# Tuning a nanobody against a Bacteroidales thioesterase domain

The nanobody covers a surface with two characters on its target, a thioesterase domain-containing protein from Bacteroidales. On one side, helices present a largely hydrophobic patch. Beside it, a charged loop leads into a strand that offers hydrogen-bonding partners.

Target sequence: MEEYLQQLSESCRHTLVEWLGMEFTAIGEGWLEVRMPVDHRTCRPDGALHGGANMALAETVSGALSSISVPRELRYQVYGIEINGNHIKRASGRYVTGKAFFLHKGRRTHVVQVEIRDEDNTLITVNRVTNMVVEG

Starting nanobody: QVQLQESGGGLVQAGGSLRLSCVASGRTTIFDPMVWFRQAPGKERKFVAAIRADETEYAESVKGRFTISRDNAKNTVHLQMNSLKPEDTAVYYCHSQKFMGTSEYWGKGTQVTVSS

Computed backbone of the complex, before any changes:
Amino acid sequence: MEEYLQQLSESCRHTLVEWLGMEFTAIGEGWLEVRMPVDHRTCRPDGALHGGANMALAETVSGALSSISVPRELRYQVYGIEINGNHIKRASGRYVTGKAFFLHKGRRTHVVQVEIRDEDNTLITVNRVTNMVVEG
Amino acid sequence: QVQLQESGGGLVQAGGSLRLSCVASGRTTIFDPMVWFRQAPGKERKFVAAIRADETEYAESVKGRFTISRDNAKNTVHLQMNSLKPEDTAVYYCHSQKFMGTSEYWGKGTQVTVSS
């Protein structure tokens, strides 16, 4: 399992995921976690974690969850078509973790919730992402 | 950009074996699905076998006879085809899709002909 997560993170090298320091940290049945640093890569000028960085985290973990969850015998393409989020509190500490889990896993659509929490387990941002699953 | 090149096709007697290879050039990961399809003359292209990471799937018609495998060092996917039948005659295509992306890639295909 730890090797799988390492390979998943490796698959995202030379992308926005690597640029923002994201790492895949945990996986289970129908859920996935990504950790993102709170530092100069992800913060606003005042030092607070950028809300846009949280949206990028949500997009990343939800997209990955959908992409590893589609059947591999058909040519499925996964498109993110909508993301919304509410920024609840400022993050404290050096990292936040986004946990994605399915609210709906249909043949043509996935609805994924992402909860982003800091090291104290405080809810920082909550997102809902709709991913479209298209057969080629 | 990823480019896919198939090899290993040919003419073989029923009951025989062939090993197809698909070499990918360009940047790929083990989470890019690598899929074999086949197309007989006048027929639709049909799924044969797929591999993504260490997970494999097979069409029911080839289970037990075909094995898909990956050689990461050579960036190559193989399709070992045993106990070949005339109905396996087709052009075999290698296909891939970028993990967390929408780009897809097709090889040009390799002909497999199984004589009775």
């Amino acid at each position: 399992m730890e090797e799988y997560l390492q390979q998943l993170s490796e698959s995202c090298r030379h992308t926005l995921v690597e640029w923002l320091g994201m790492e895949f940290t945990a996986i289970g049945e129908g859920w996935l976690e990504v950790r993102m640093p709170v530092d100069h890569r992800t913060c606003r000028p005042d030092g607070a974690l950028h809300g846009g960085a949280n949206m990028a985290l949500a997009e990343t973990v939800s997209g990955a969850l959908s992409s590893i969850s589609v059947p591999r015998e058909l040519r499925y393409q996964v498109y993110g078509i909508e993301i919304n989020g509410n920024h609840i509190k400022r993050a404290s500490g050096r990292y936040v973790t986004g946990k994605a889990f399915f609210l709906h896993k249909g043949r043509r659509t996935h609805v994924v919730q992402v909860e982003i929490r800091d090291e104290d387990n405080t809810l920082i941002t909550v997102n809902r992402v709709t991913n479209m699953v298209v057969e080629g | 950009q990823v480019q896919l090149q198939e090899s290993g096709g040919g003419l073989v007697q029923a009951g025989g074996s062939l090993r197809l290879s698909c070499v990918a050039s360009g940047r790929t990961t083990i989470f890019d699905p690598m899929v074999w399809f086949r197309q007989a003359p006048g027929k639709e292209r049909k799924f044969v076998a797929a591999i993504r990471a260490d997970e494999t799937e097979y069409a029911e018609s080839v289970k037990g006879r075909f094995t898909i495998s990956r050689d990461n060092a050579k960036n190559t996917v193989h399709l070992q085809m045993n106990s070949l039948k005339p109905e396996d005659t087709a052009v075999y295509y290698c296909h891939s899709q970028k993990f967390m992306g929408t780009s897809e890639y097709w090889g040009k295909g390799t002909q497999v002909t199984v004589s009775s």

Numbering runs sequentially along each chain rather than by an antibody scheme. At the start, the binder's CDR1 lies along the target helix bearing Y4, Q7, L8 and S11, while CDR2 faces the target loop at R72 and E73. CDR3 reaches from the helical patch to target Q77 and Y79, and joins framework residues F37 and W106 around target R75.

All structures here are modelled, and whether a mutation strengthens, weakens or preserves binding is decided by calculation, not measurement. Each candidate is built from, and compared with, the best design so far, called the working design.

## 1. E57N

Binder E57, in CDR2, rests against target E73, putting negative charges side by side. With asparagine in its place, the candidate performs about the same in silico, so the starting sequence remains the working design.

N57 hydrogen-bonds to E73. Trading repulsion for a hydrogen bond looks attractive, but water may screen the original charges and compete for the new bond, leaving little net benefit.

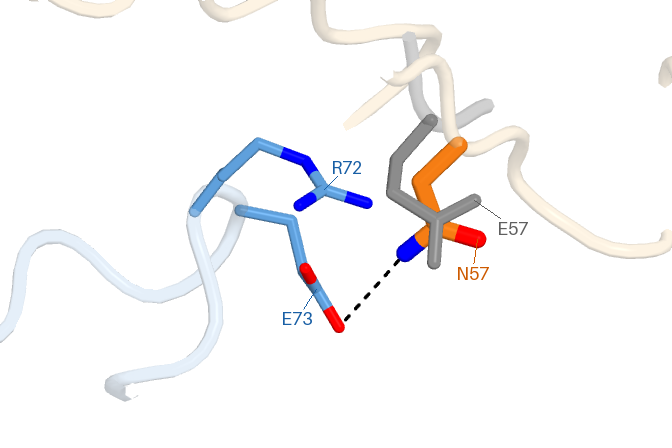
E57N beside target R72 and E73, with the old side chain in gray, the new one in orange and target residues in blue. The close-ups each come from a single predicted structure, whose polar contacts are dashed; the text counts only contacts that most of the models share.

## 2. H95Y

At the base of CDR3, binder H95 lies against target R75. The change to tyrosine brings a predicted gain and enters the working design.

Y95 touches the same arginine, so the partner is unchanged. Its broader aromatic ring probably makes a better surface for the flat, positively charged end of R75.

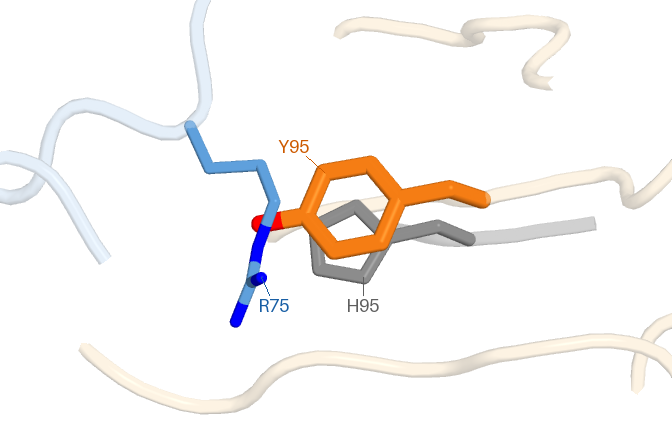
H95Y next to target R75.

## 3. R27P

Binder R27, in CDR1, hydrogen-bonds to the backbone of target R13. The proline candidate underperforms in silico and is set aside.

P27 makes no lasting contact with the target. Proline cannot donate a hydrogen bond and also restricts the backbone, so the cost may come from the missing bond, an altered loop shape, or both.

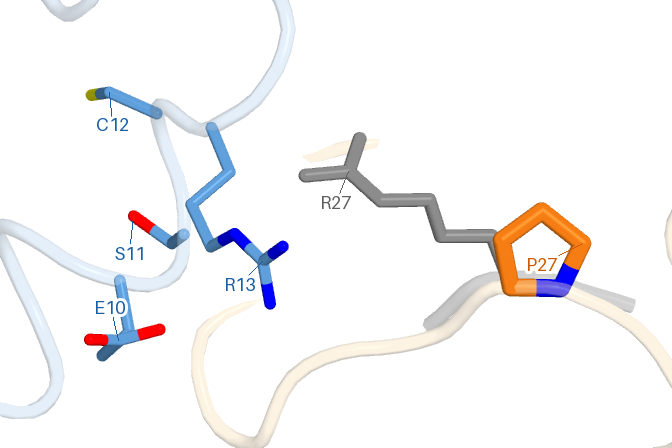
R27P near target E10, S11, C12 and R13.

## 4. M100W

In CDR3, binder M100 nestles against target G63 and A64, small residues on a helix. Tryptophan here is strongly disfavored by the calculation, and methionine stays.

The candidate cannot be placed reliably on the target, so there are no new contacts to interpret. A plausible explanation is that a slim, flexible methionine fits a space that a rigid indole ring overfills.

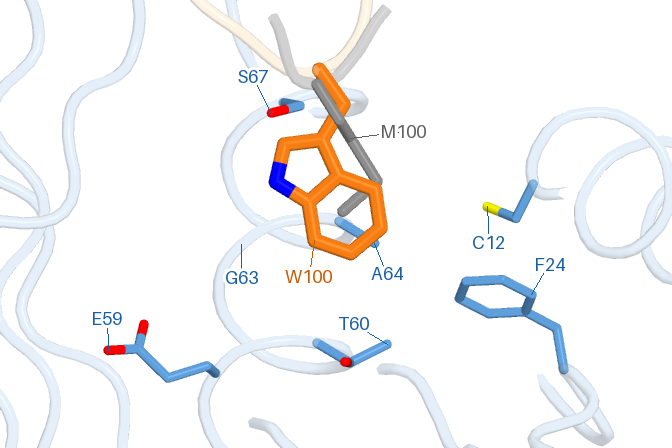
M100W among target residues including F24, T60, G63, A64 and S67.

## 5. Q97Y

Binder Q97, also in CDR3, forms a hydrogen bond with the backbone of target Y76. Substituting tyrosine produces a large predicted loss, leaving the working design as it is.

No trustworthy binding arrangement emerges. Backbone hydrogen bonds demand a particular distance and angle, and tyrosine's bulky ring probably cannot put a donor where glutamine's amide does.

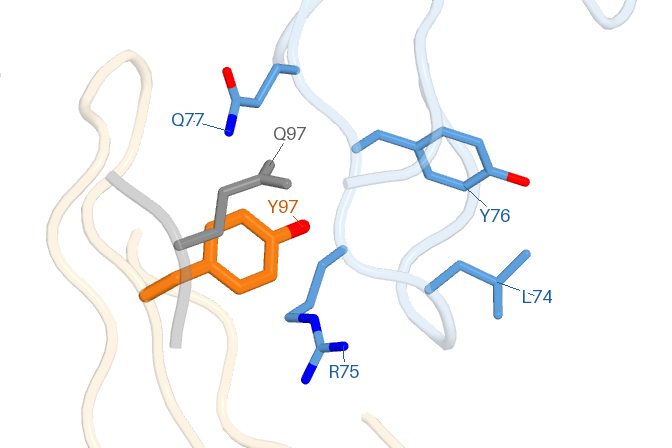
Q97Y beside target L74, R75, Y76 and Q77.

## 6. F31V

The ring of binder F31, in CDR1, contacts target Y4, Q7 and L8. Shrinking it to valine is roughly neutral in the calculation, and the candidate is not adopted.

V31 reaches the same residues. Elsewhere, binder P33, A53 and F99 pick up contacts with target R72, Y4 and F24, respectively, while CDR2 gives up some contacts with the charged loop. These shifts may offset one another, and the aromatic ring appears dispensable.

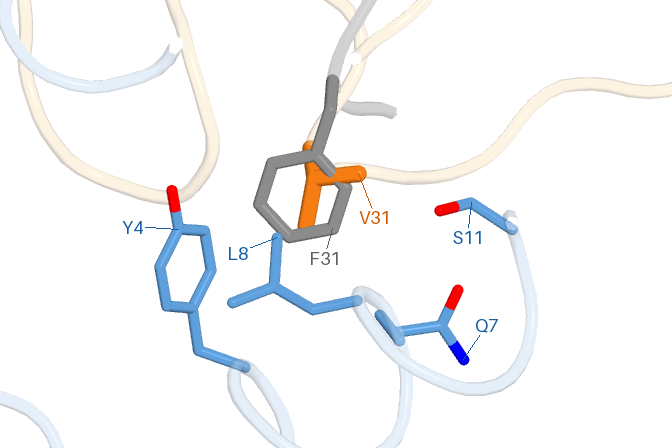
F31V facing target Y4, Q7, L8 and S11.

## 7. A53T, E57I and Y95M

Binder A53 only grazes target Y4, E57 sits against the like-charged target E73, and Y95 leans on target R75. Changing them together gives a predicted loss, and none of the mutations is kept.

T53 still just brushes Y4, I57 contacts R72 and E73, and M95 stays on R75. Binder T29 and I30 gain hydrogen bonds to the target helix, while binder R27 and R52 lose theirs to the backbone of target R13 and I68, respectively. Removing the tyrosine ring is a reasonable suspect, but this candidate cannot separate the three effects.

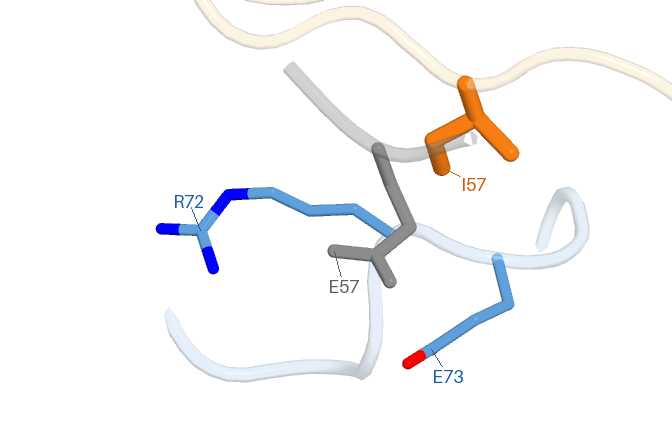
E57I beside target R72 and E73.

## 8. F31V, E57N and K98I

Binder F31 touches target Y4, Q7 and L8, and binder E57 abuts target E73. K98, in CDR3, has no consistent target partner. The triple mutant outperforms the working design in silico by a wide margin and replaces it, retaining H95Y.

The mutated residues do little directly: V31 and N57 hold no steady contact, and I98 merely skims target R72. However, binder D32 now hydrogen-bonds to R72 through its own backbone, and P33 settles against that arginine. Binder R27 moves its hydrogen bond from the backbone of target R13 to that of H14, while binder F47 leaves E73 and R52 stops packing against I68.

The benefit may therefore come from how the loops settle. F31V and E57N were each about neutral alone, but K98I has not been isolated, so the credit belongs to the combination.

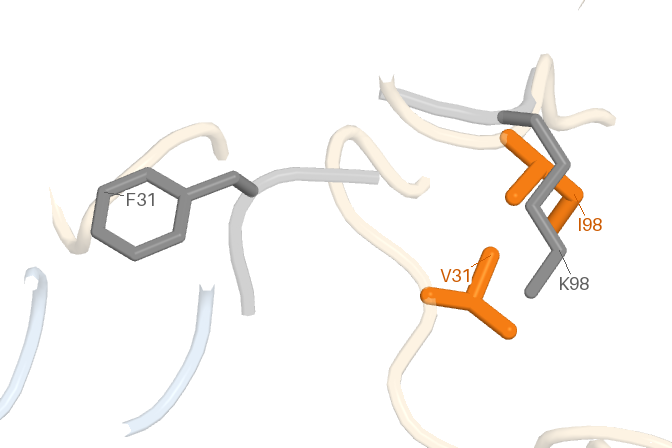
F31V and K98I, with the old binder laid onto the new pose and no target residue close enough to draw.

## 9. R52E

Binder R52, in CDR2, hydrogen-bonds to the backbone of target S67, I68 and V70. It also forms a salt bridge with target E73, although it lies near the positive R72. Reversing its charge is heavily disfavored by the calculation, so arginine remains.

The model finds no dependable pose. Glutamate cannot donate hydrogen bonds to backbone carbonyls and would be expected to repel E73, which likely outweighs any attraction to R72.

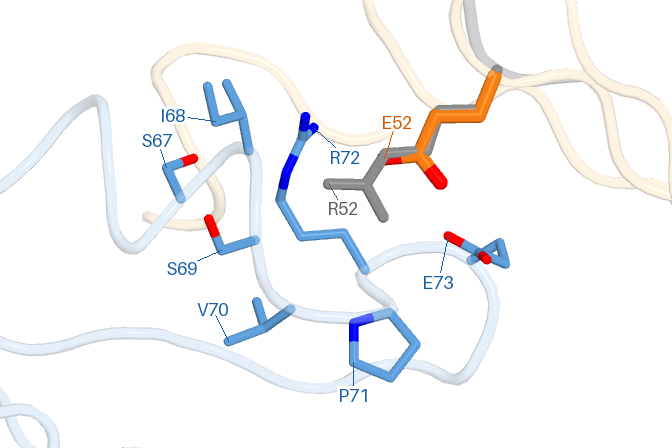
R52E laid onto the earlier design's pose, beside target residues S67 through E73.

## 10. V35H

Binder V35 sits against target E73. With histidine here, the candidate underperforms in silico and is dropped.

H35 makes a hydrogen bond to the backbone of target R72, but the nanobody shifts. Binder V31 gains contact with the target helix, while D32 and P33 lose their hold on R72 and R27 loses its bond to H14. The larger side chain seems to buy its new bond at the expense of the surrounding fit.

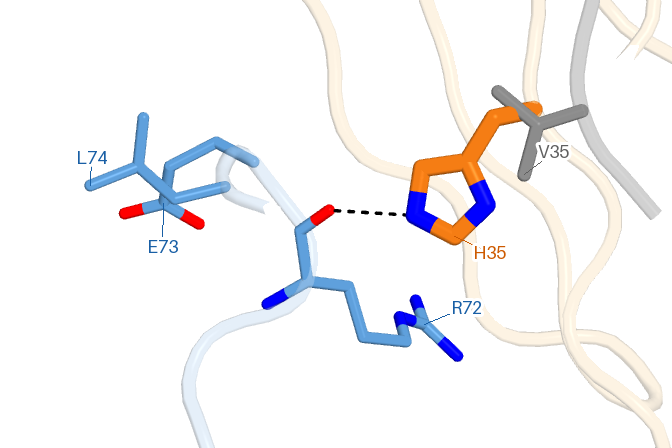
V35H beside target R72, E73 and L74.

## 11. Y95I

Binder Y95 presses against target R75. Isoleucine causes a large predicted loss, and the working design keeps tyrosine.

I95 has no stable target contact, and the pose moves, breaking the hydrogen bonds from binder R27 to H14 and from D32 to R72. Histidine, methionine and tyrosine all reach R75, whereas the short, branched isoleucine does not. Reach and shape appear to matter more here than hydrophobicity alone.

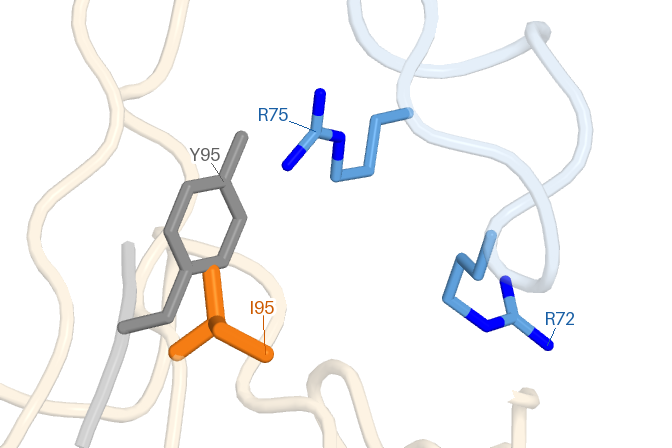
Y95I with target R72 and R75.

## 12. Q97K

In the current working design, binder Q97 touches target R72 and Q77, hydrogen-bonds to the backbone of Y76, and uses its own backbone to bond with R72. The lysine candidate underperforms badly in silico and is not carried forward.

K97 contacts and hydrogen-bonds to Q77, but the links to R72 and Y76 disappear, along with some CDR1 contacts. Added positive charge near target R72 and R75 may contribute. Taken with Q97Y, the result suggests that this site suits a compact, neutral amide.

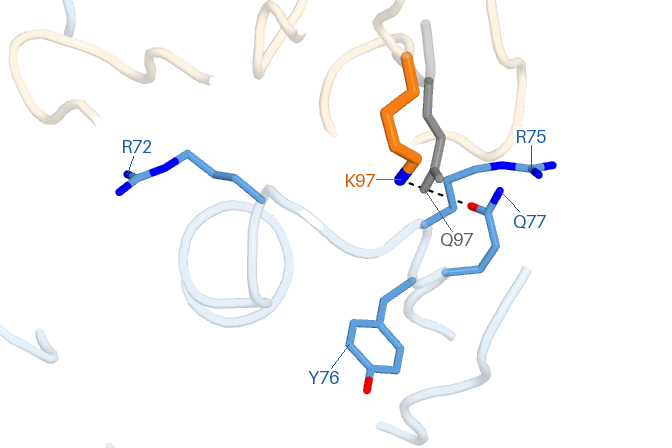
Q97K among target R72, R75, Y76 and Q77.

## 13. E104Y

Binder E104, in CDR3, forms a salt bridge with target R75. The calculation strongly disfavors tyrosine in its place, so glutamate is retained.

Y104 lies against target Q77 instead, and the CDR1 hydrogen bonds to target H14 and R72 are lost. The ring's new contact probably cannot compensate for depriving R75 of its charge partner.

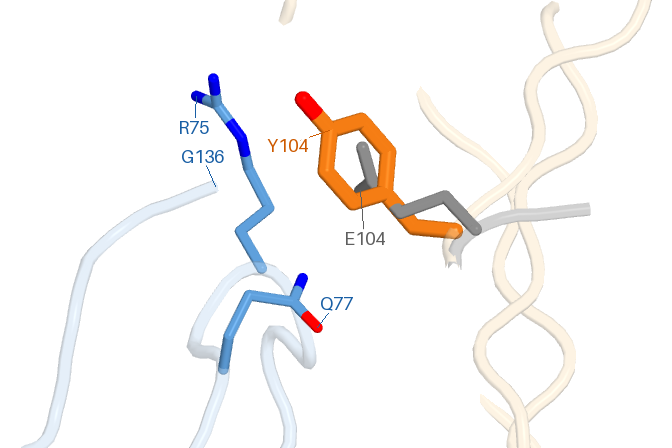
E104Y near target R75, Q77 and G136.

## 14. T28M

Binder T28, in CDR1, makes only glancing contact with target S11. Methionine yields a predicted gain, and this candidate becomes the working design.

M28 itself has no persistent target contact. Its neighbor T29, however, now touches target Q7 and hydrogen-bonds to S11. Binder R27 returns from the backbone of H14 to that of R13, and D32 loses its backbone bond to R72. The effect looks indirect, perhaps a reseating of CDR1 along the helix.

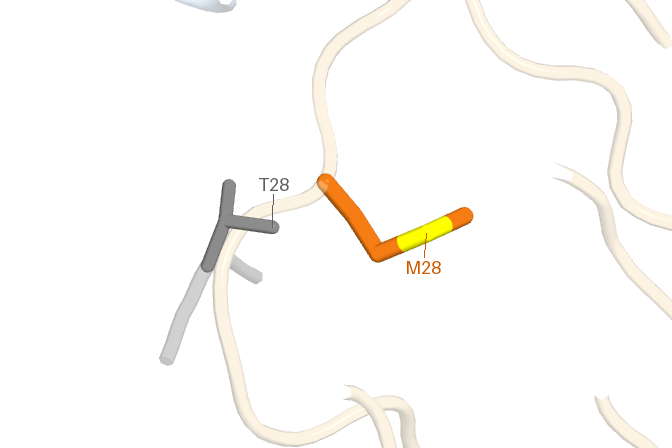
T28M, with the old binder laid onto the new pose and no target residue near enough to show.

## 15. T102A

Binder T102, in CDR3, rests on target Y79 and hydrogen-bonds through its backbone to target Q77. Trimming it to alanine leads to a large predicted loss, and threonine stays.

A102 preserves both interactions, although binder Q97 loses its hydrogen bond to the backbone of target R72. The contacts do not readily explain so large an effect. Threonine's branched side chain may help hold CDR3 in shape.

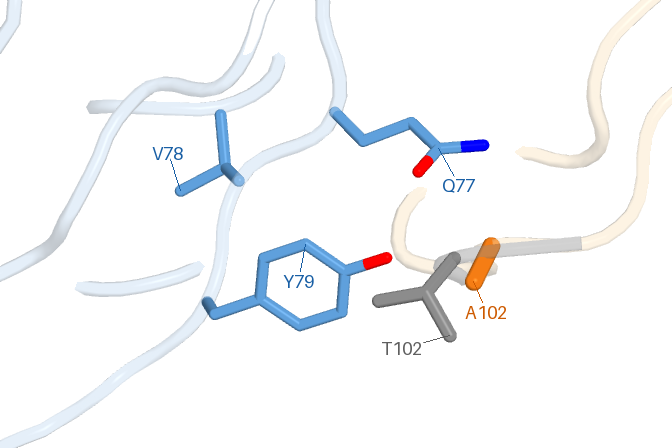
T102A beside target Q77, V78 and Y79.

## 16. N57E, Y95H and I98K

These mutations restore three starting residues. Beforehand, binder N57 lightly touches target E73, Y95 lies on R75, and I98 brushes R72. The candidate is strongly disfavored by the calculation, and the working design stands.

E57 again brings negative charge near E73, H95 still contacts R75, and K98 finds no regular partner. Binder R27, T29 and V31 lose hydrogen bonds to target R13, S11 and R72, respectively. The result agrees with candidates 2 and 8, although it cannot apportion the loss among the reversions.

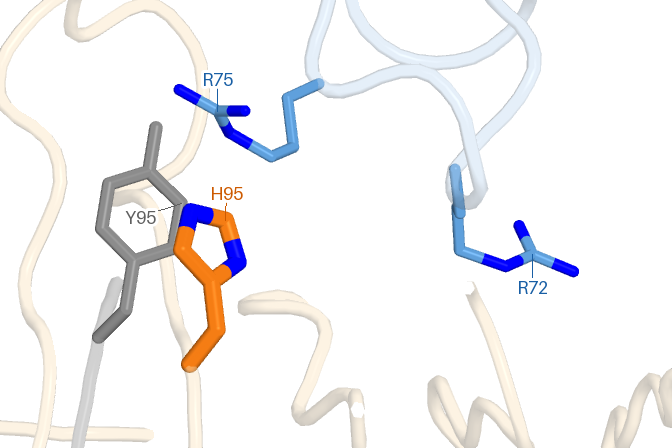
Y95H with target R72 and R75.

## The final design

The best design overall is candidate 14, which carries T28M, F31V, E57N, H95Y and K98I. It far outperforms the starting nanobody in silico, and its interface is predicted with confidence.

Final sequence: QVQLQESGGGLVQAGGSLRLSCVASGRMTIVDPMVWFRQAPGKERKFVAAIRADETNYAESVKGRFTISRDNAKNTVHLQMNSLKPEDTAVYYCYSQIFMGTSEYWGKGTQVTVSS

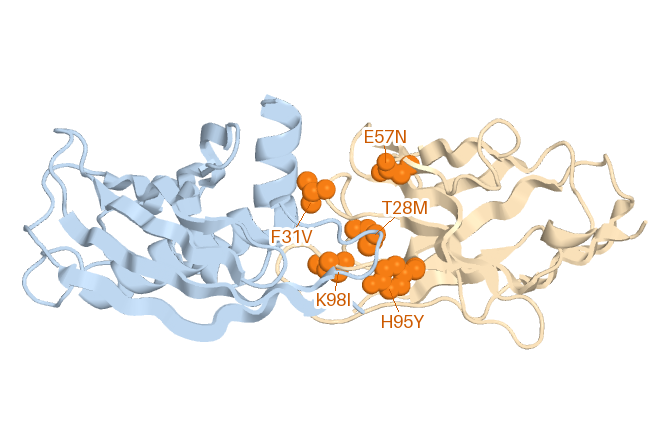
The final complex, with the target in pale blue, the binder in pale orange and side chains that differ from the start as orange spheres.

## What this target wants from a binder

Along the charged loop and strand, the predictions favor closely matched partners. Target R75 is best served by a tyrosine ring at binder position 95 and an acidic residue at 104, with F37 and W106 alongside. Arginine at binder position 52 can engage both the target backbone and E73. Glutamine at 97 reaches the backbone of target R72 and Y76, and threonine is preferred over alanine at 102, beside Q77 and Y79.

On the helical patch, the predictions favor flexible methionine over tryptophan at binder position 100. Binder F99 covers much of the neighboring surface, including target L8, F24 and I68, though no candidate tests it. In CDR1, arginine at 27 supplies hydrogen bonds to the target backbone, and valine suffices at 31. Residues with little direct contact also deserve attention: M28 is favored, as is I98 in combination with V31 and N57.

The calculations argue against proline at 27, added bulk at 35, 97 or 100, lysine at 97, isoleucine at 95, and removing the charge partners of target E73 and R75. They also suggest that a new hydrogen bond is no guarantee of improvement, so each mutation is best judged by what happens across the whole modelled interface.